Mutations in a minibinder against muconolactone delta-isomerase

The target was muconolactone delta-isomerase from Bacteroidota, or possibly one domain of it.

Target sequence: MKIKHLQFSILFVILLFSNTIFSQSNSNKMEQSGTPKAENRIQAILTLDMENIPSNFQEIIKHEQEVVAKWKAEGILESLFLRQTKNGAVLIFKGVDEEKVKELMVTLPLYKLKKSVEYFSLIKQF

Starting minibinder sequence: QSLASLLSAYLERLKARKKRINAVFSDLIQKYIKLKKKAKKEGGEEEEEEEELKKTSQYIYYYYMQYQIVDAAIEEAEEALAALAAAEEEEQQ

The two are predicted to dock like this:
Amino acid sequence: MKIKHLQFSILFVILLFSNTIFSQSNSNKMEQSGTPKAENRIQAILTLDMENIPSNFQEIIKHEQEVVAKWKAEGILESLFLRQTKNGAVLIFKGVDEEKVKELMVTLPLYKLKKSVEYFSLIKQF
Amino acid sequence: QSLASLLSAYLERLKARKKRINAVFSDLIQKYIKLKKKAKKEGGEEEEEEEELKKTSQYIYYYYMQYQIVDAAIEEAEEALAALAAAEEEEQQ
């Protein structure tokens, strides 16, 4: 058996093995990390500081409603819950990732009164 | 009485309720600001004043929730009226 034939066979197997592993690994990583799926949600839990209410609070609320209405119209805000036992809201976002949701929340007028905000990545089951 | 006239009457009641909520909301915010200023000027350690500030803050949050609820109901009623008008226009074509 010629040395060239054996070396070619070994190199060919190594190349096939390397390409398969690399391609599969990259594909899995991209699917998990890069694309919001239809069932994916980001939950933002906003807690408001009601110990330092500003005099223009009604104007802030009015502007808040405009931002919320815009997000609803764009289809990225699926649900908004008013918190009864703690001051604030729970927002459920669809079709946007956590980094984008953090950017959106900073633009919310009530964010100026935030005590805390928490983010959770969710998969909607039903 | 038509569905459109019933929805319009309901919408007018919601708008009147929103106006009343907004007025109470405004009064509570003004009361809160005055109480904060009074507490700061007088040293702010009296339990009765601290309790009144806390109660006023709780009422402000309650009326914030009521304002949001009534505004959502107005939006829903306005959408229903618009949908009814669009359906009537299609029937005439």

All structures were computer models, and every effect on binding was predicted from them rather than measured.

1. Phe25→Met with Ala72→Asp was predicted to improve binding over the starting design. In the binder's first helix, Met25 kept the phenylalanine's contacts with target Phe57 and Gln58 and also reached Ile61, perhaps through its greater flexibility. In the second helix, Asp72 formed a salt bridge with target Lys72, where alanine had made no lasting contact. Binder Tyr64 also gained packing against target Phe57. Either mutation could have been responsible, and both were carried forward as the reference.

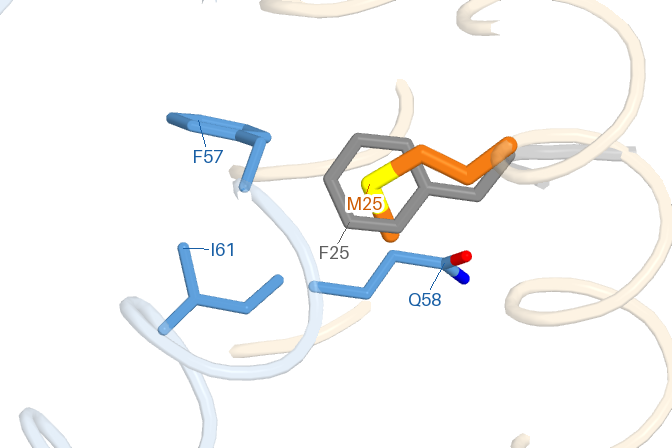
Phe25→Met beside target Phe57, Gln58 and Ile61, with the old side chain in gray, the new one in orange and target residues in blue. Here and below, any dashes link polar atoms that lie close in one sampled model; the discussion ignores those that don't recur across predictions.

2. Ile33→Val with Asp72→Gln left predicted binding about the same, and the reference was retained. The smaller valine still rested against Ser55 in a target loop, while Gln72 replaced the salt bridge to target Lys72 with a hydrogen bond. A neutral polar partner therefore seemed adequate for that lysine.

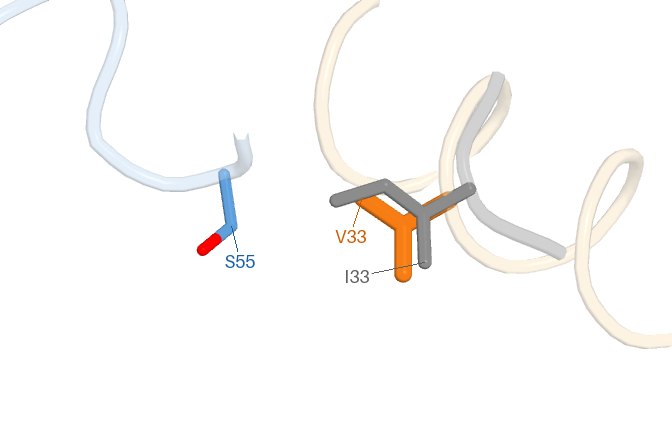
Ile33→Val beside target Ser55.

3. Tyr32→Leu with Tyr64→Asn gave a large predicted loss and was discarded. In the reference, binder Tyr32 hydrogen-bonded to the backbone of target Glu51 and Asn52 and lay against Ile53, while binder Tyr64 occupied a hydrophobic patch formed by target Phe57, Ile61, Leu82 and Leu110. Leucine has no hydrogen-bonding side chain and asparagine is small and polar, so either could have done the damage. The variant could not be placed reliably on the target.

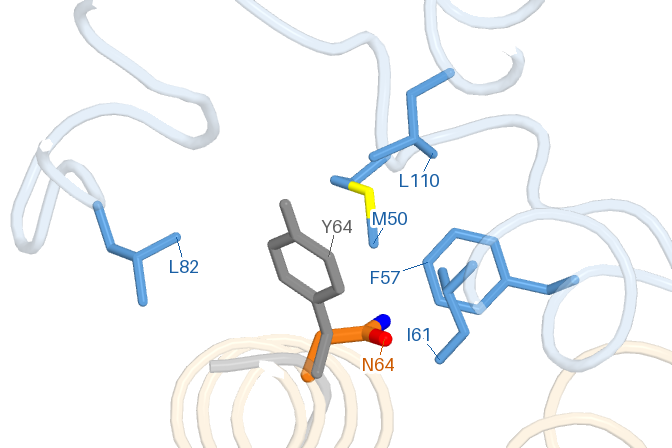
Tyr64→Asn laid onto the reference pose, with target Phe57, Ile61, Leu82 and Leu110.

4. Lys18→Ser with Tyr61→Arg was predicted to impair binding and was not kept. Binder position 18 made no stable contact in either form. Tyr61 had packed against target Met50 and Asn87 and hydrogen-bonded to the backbone of Arg83 and Gly88. Arginine bonded to Asn87 and the backbone of Arg83, Gln84 and Lys86, but gave up Met50 and Gly88, suggesting that new polar contacts could not replace the fit of the ring.

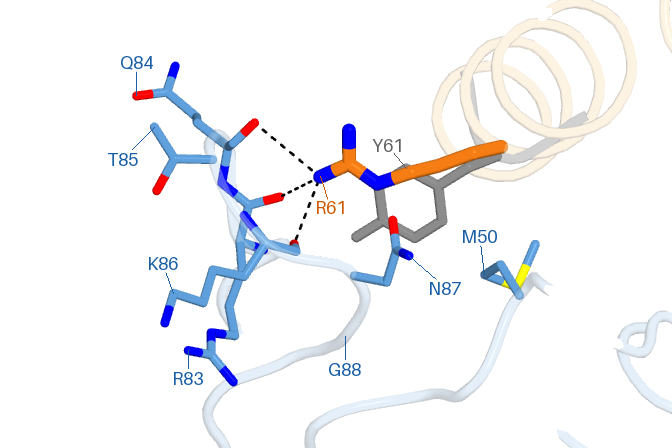
Tyr61→Arg with target Met50 and residues Arg83 to Gly88.

5. Tyr64→Glu with Glu75→Arg produced a large predicted loss, so the reference stood. The binder adopted a different pose, in which Glu64 touched target Phe57, Gln58 and Ile61 but neither Leu82 nor Leu110. Arg75 lost the glutamate's salt bridge to target Lys72 and found no lasting partner. A carboxylate in the hydrophobic patch and a positive charge near the lysine were both plausible causes.

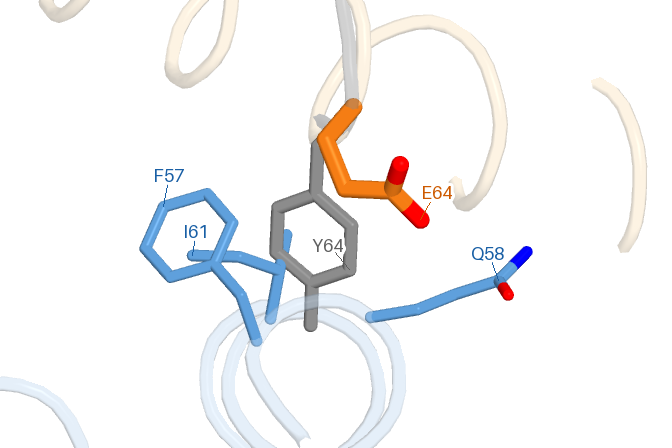
Tyr64→Glu with target Phe57, Gln58 and Ile61, the old binder laid onto the new pose.

6. Lys36→Val with Ile60→Tyr was predicted to impair binding severely and was rejected. Binder Lys36 had hydrogen-bonded to target Asn52 and the Glu51 backbone, which a valine side chain cannot do. Binder Ile60 had fitted against target Ile53 and Phe57, where tyrosine may have been too bulky. No dependable pose emerged to test either explanation.

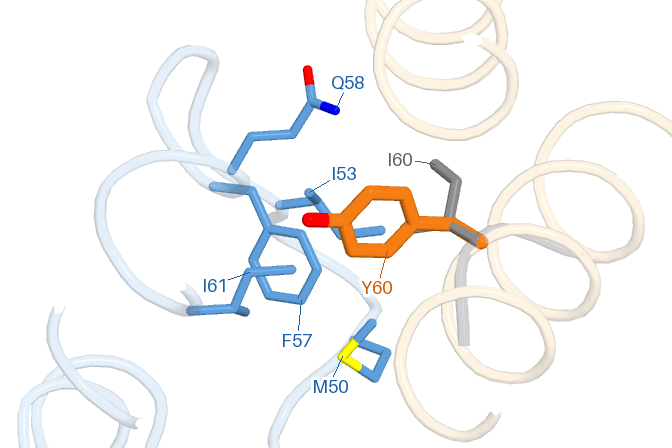
Ile60→Tyr laid onto the reference pose, with target Met50, Ile53 and Phe57.

7. Ile33→Gly with Tyr61→Phe also brought a large predicted loss and was dropped. Phe61 still packed against target Met50 and Asn87 and touched Gly88, but without the hydroxyl it made no hydrogen bonds to the Arg83 and Gly88 backbone. Gly33 lost the contact with target Ser55 and may have loosened the first helix, since glycine favors helices poorly. The two effects could not be separated.

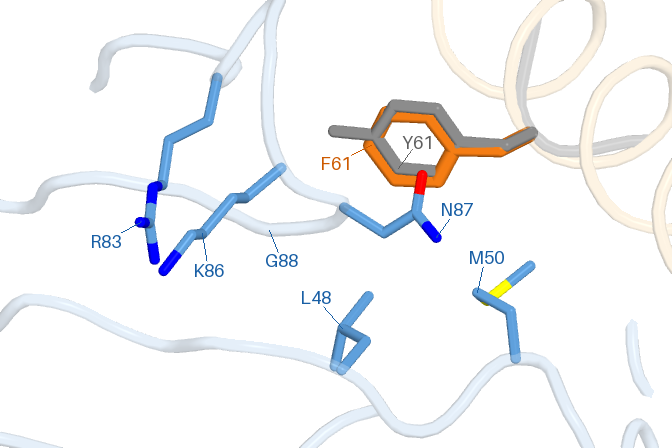
Tyr61→Phe with target Met50, Arg83, Asn87 and Gly88.

8. For Tyr64→Arg with Glu75→Lys, the predicted loss was large, and neither mutation was kept. No reliable complex was obtained. Arginine would have brought a charge into the hydrophobic patch occupied by binder Tyr64, and lysine would have turned a salt bridge with target Lys72 into a pairing of like charges. Together with step 5, this suggested that the patch suited neither charge, although position 75 had changed both times.

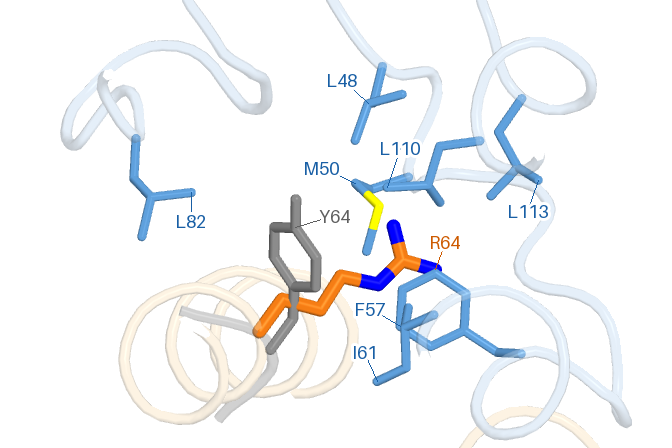
Tyr64→Arg laid onto the reference pose, with target Phe57, Ile61, Leu82 and Leu110.

9. Asp71→Ala with Glu75→Asn yielded a predicted gain and became the new reference. Ala71 packed against target Gln65 as the aspartate had. Asn75 only grazed target Gln65 and Ala69, but binder Glu76 took over its predecessor's salt bridge to Lys72. Binder Tyr67 also gained contact with target Lys62, and binder Gln68 hydrogen-bonded to the backbone of target Ile61. Thinning a cluster of acidic residues may have let the second helix settle better, though neither mutation was tested alone.

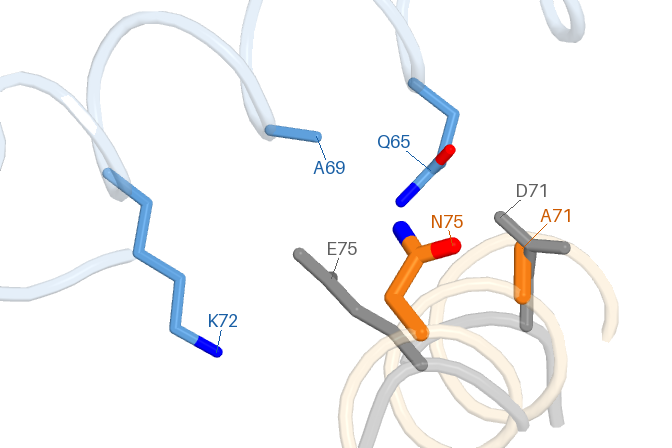
Asp71→Ala and Glu75→Asn with target Gln65, Ala69 and Lys72.

10. Ser26→Ala with Ala83→Leu made no appreciable predicted difference and was not adopted. Binder position 26 only brushed target Gln58, whether serine or alanine, and position 83 had no stable contact before or after. Both apparently lay too far toward the periphery to matter.

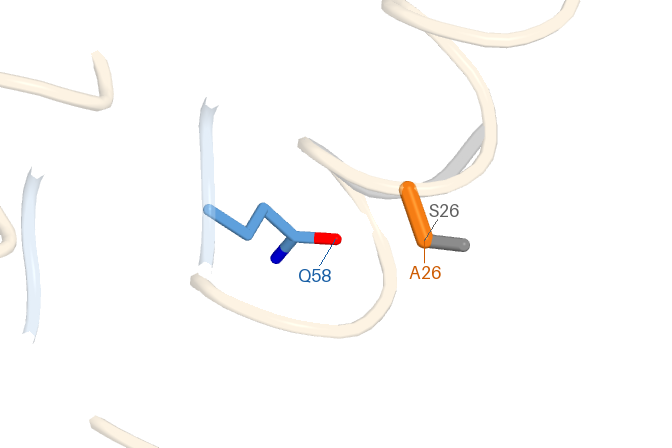
Ser26→Ala beside target Gln58.

11. Ile33→Lys with Tyr67→Phe was predicted to be neutral, leaving the reference in place. Lys33 still packed against target Ser55, although binder Ile29 lost its contact there. Phe67 preserved the packing against target Ile61 and Lys62, so the hydroxyl at this position appeared dispensable.

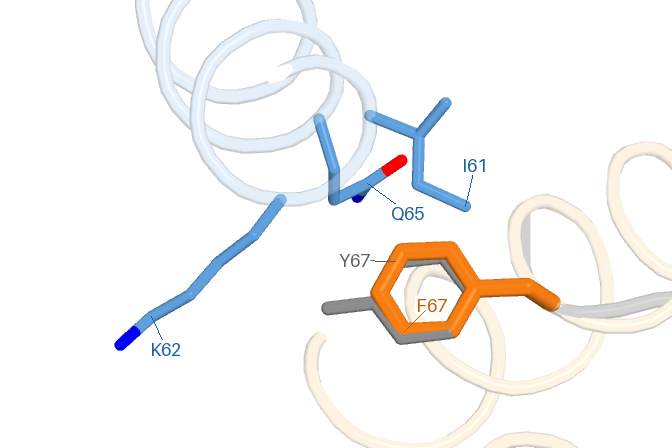
Tyr67→Phe with target Ile61, Lys62 and Gln65.

12. Ser57→Thr with Met65→Leu left predicted binding essentially unchanged and was set aside. Thr57 packed against target Met50 instead of hydrogen-bonding to its backbone, and Leu65 replaced methionine against Leu82 in a target strand. Binder Met25 lost contact with target Ile61, Tyr64 with Leu82, and Tyr32 with the Asn52 backbone. The contacts did not explain why these losses carried no evident cost.

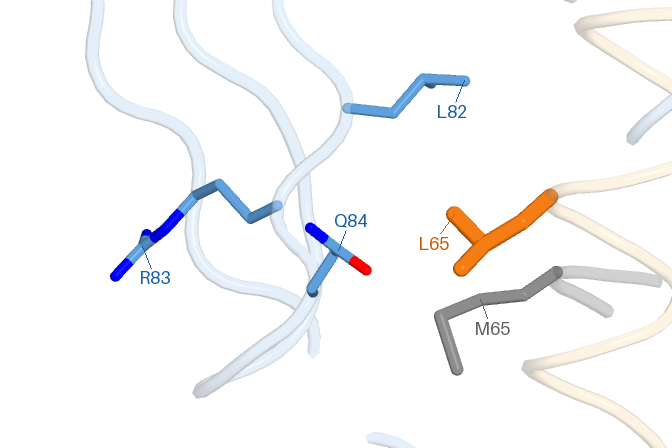
Met65→Leu with target Leu82, Arg83 and Gln84.

13. Met25→Leu with Ile60→Phe was predicted to impair binding greatly and was discarded. The variant had no trustworthy pose. In the reference, both binder residues packed against target Phe57, with Met25 also meeting Gln58 and Ile61, and Ile60 meeting Ile53. As both replacements were hydrophobic, shape was the likelier problem, and the aromatic ring at position 60 recalled step 6.

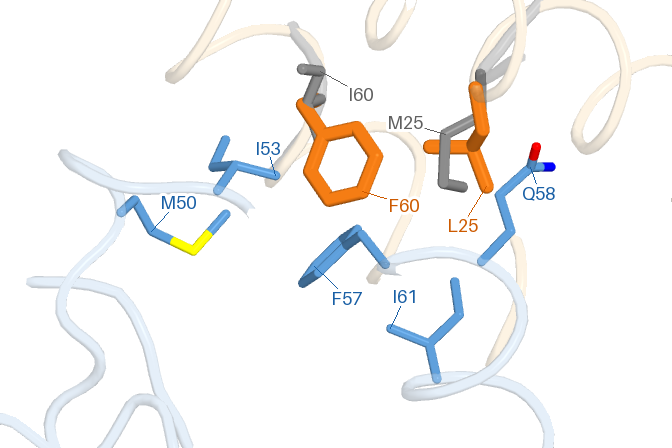
Met25→Leu and Ile60→Phe laid onto the reference pose, with target Ile53, Phe57, Gln58 and Ile61.

14. Gln66→Lys with Ala86→Leu produced neither a predicted gain nor a loss, and the reference was kept. Both positions lay in the binder's second helix and made no lasting target contact in either form, consistent with their tolerance of added charge or bulk.

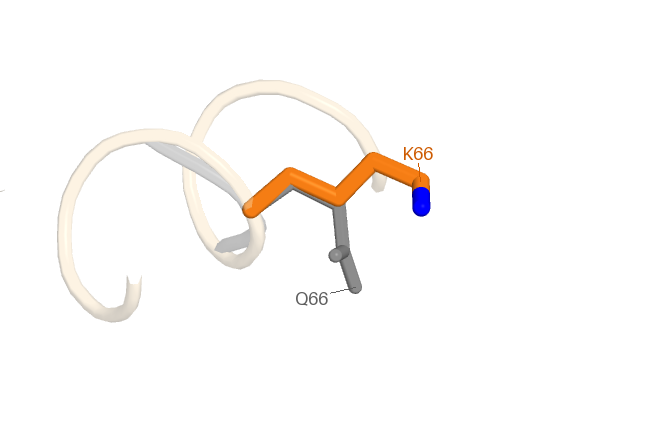
Gln66→Lys, with no target residue close enough to be drawn.

15. Met25→Leu with Asp72→Gly had little predicted effect and was not carried forward. Leu25 retained only the contact with target Gln58. Gly72 lost the salt bridge to target Lys72 and merely skimmed Gln65, so that bridge seemed inessential in this reference. The tolerance of leucine here pointed to Ile60→Phe as the likelier cause of the loss in step 13.

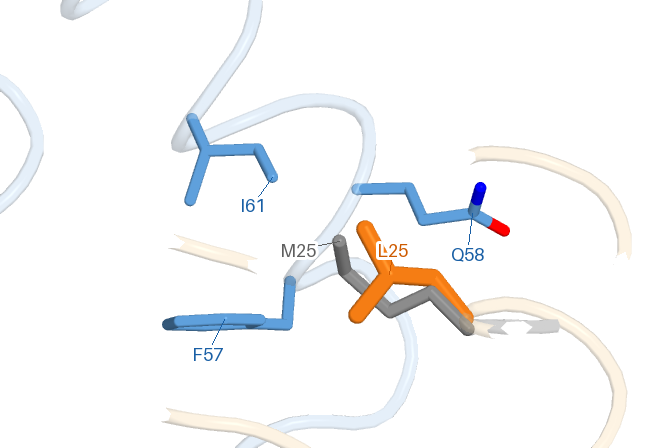
Met25→Leu with target Phe57, Gln58 and Ile61.

16. Ile29→Ala with Tyr64→Glu led to a large predicted loss and was rejected. Binder Ile29 had covered target Ser55, Phe57 and Gln58, a surface that alanine was probably too short to span, while glutamate again put a charge in place of the Tyr64 ring. No credible pose was found, and the loss could not be assigned to one mutation.

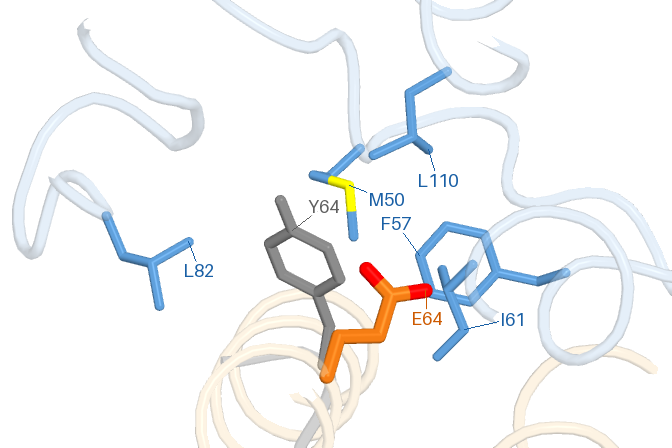
Tyr64→Glu laid onto the reference pose, with target Phe57, Ile61, Leu82 and Leu110.

The best design was the reference from step 9, carrying Phe25→Met, Asp71→Ala, Ala72→Asp and Glu75→Asn. Its interface was modelled with confidence, and it was predicted to bind far better than the starting design.

Final minibinder sequence: QSLASLLSAYLERLKARKKRINAVMSDLIQKYIKLKKKAKKEGGEEEEEEEELKKTSQYIYYYYMQYQIVADAINEAEEALAALAAAEEEEQQ

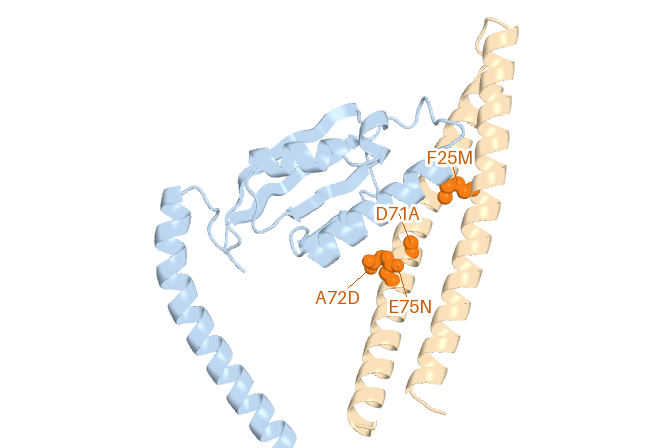
The final complex, with the target in pale blue, the binder in pale orange and side chains that differ from the start as orange spheres.

The predictions favored a hydrophobic core around target Phe57, supplied by binder Met25, Ile29, Ile60 and Tyr64. Every variant with a polar or charged replacement for Tyr64, or an aromatic ring at position 60, incurred a large predicted loss, though always alongside a second mutation. Around that core, they favored side chains that hydrogen-bonded to the target backbone: binder Tyr61 at Arg83 and Gly88, and binder Tyr32 and Lys36 at the Glu51 loop.

The margins were more permissive. Binder position 33 accepted isoleucine, valine or lysine, position 65 methionine or leucine, and position 67 tyrosine or phenylalanine. Near target Gln65 and Lys72, the predictions favored neutral residues at binder positions 71 and 75, with an acid remaining within reach of the lysine. The substitutions to avoid, on this paired evidence, were polar or charged residues at 64, aromatic bulk at 60, loss of tyrosine at 61, and possibly glycine at 33 or positive charge at 75.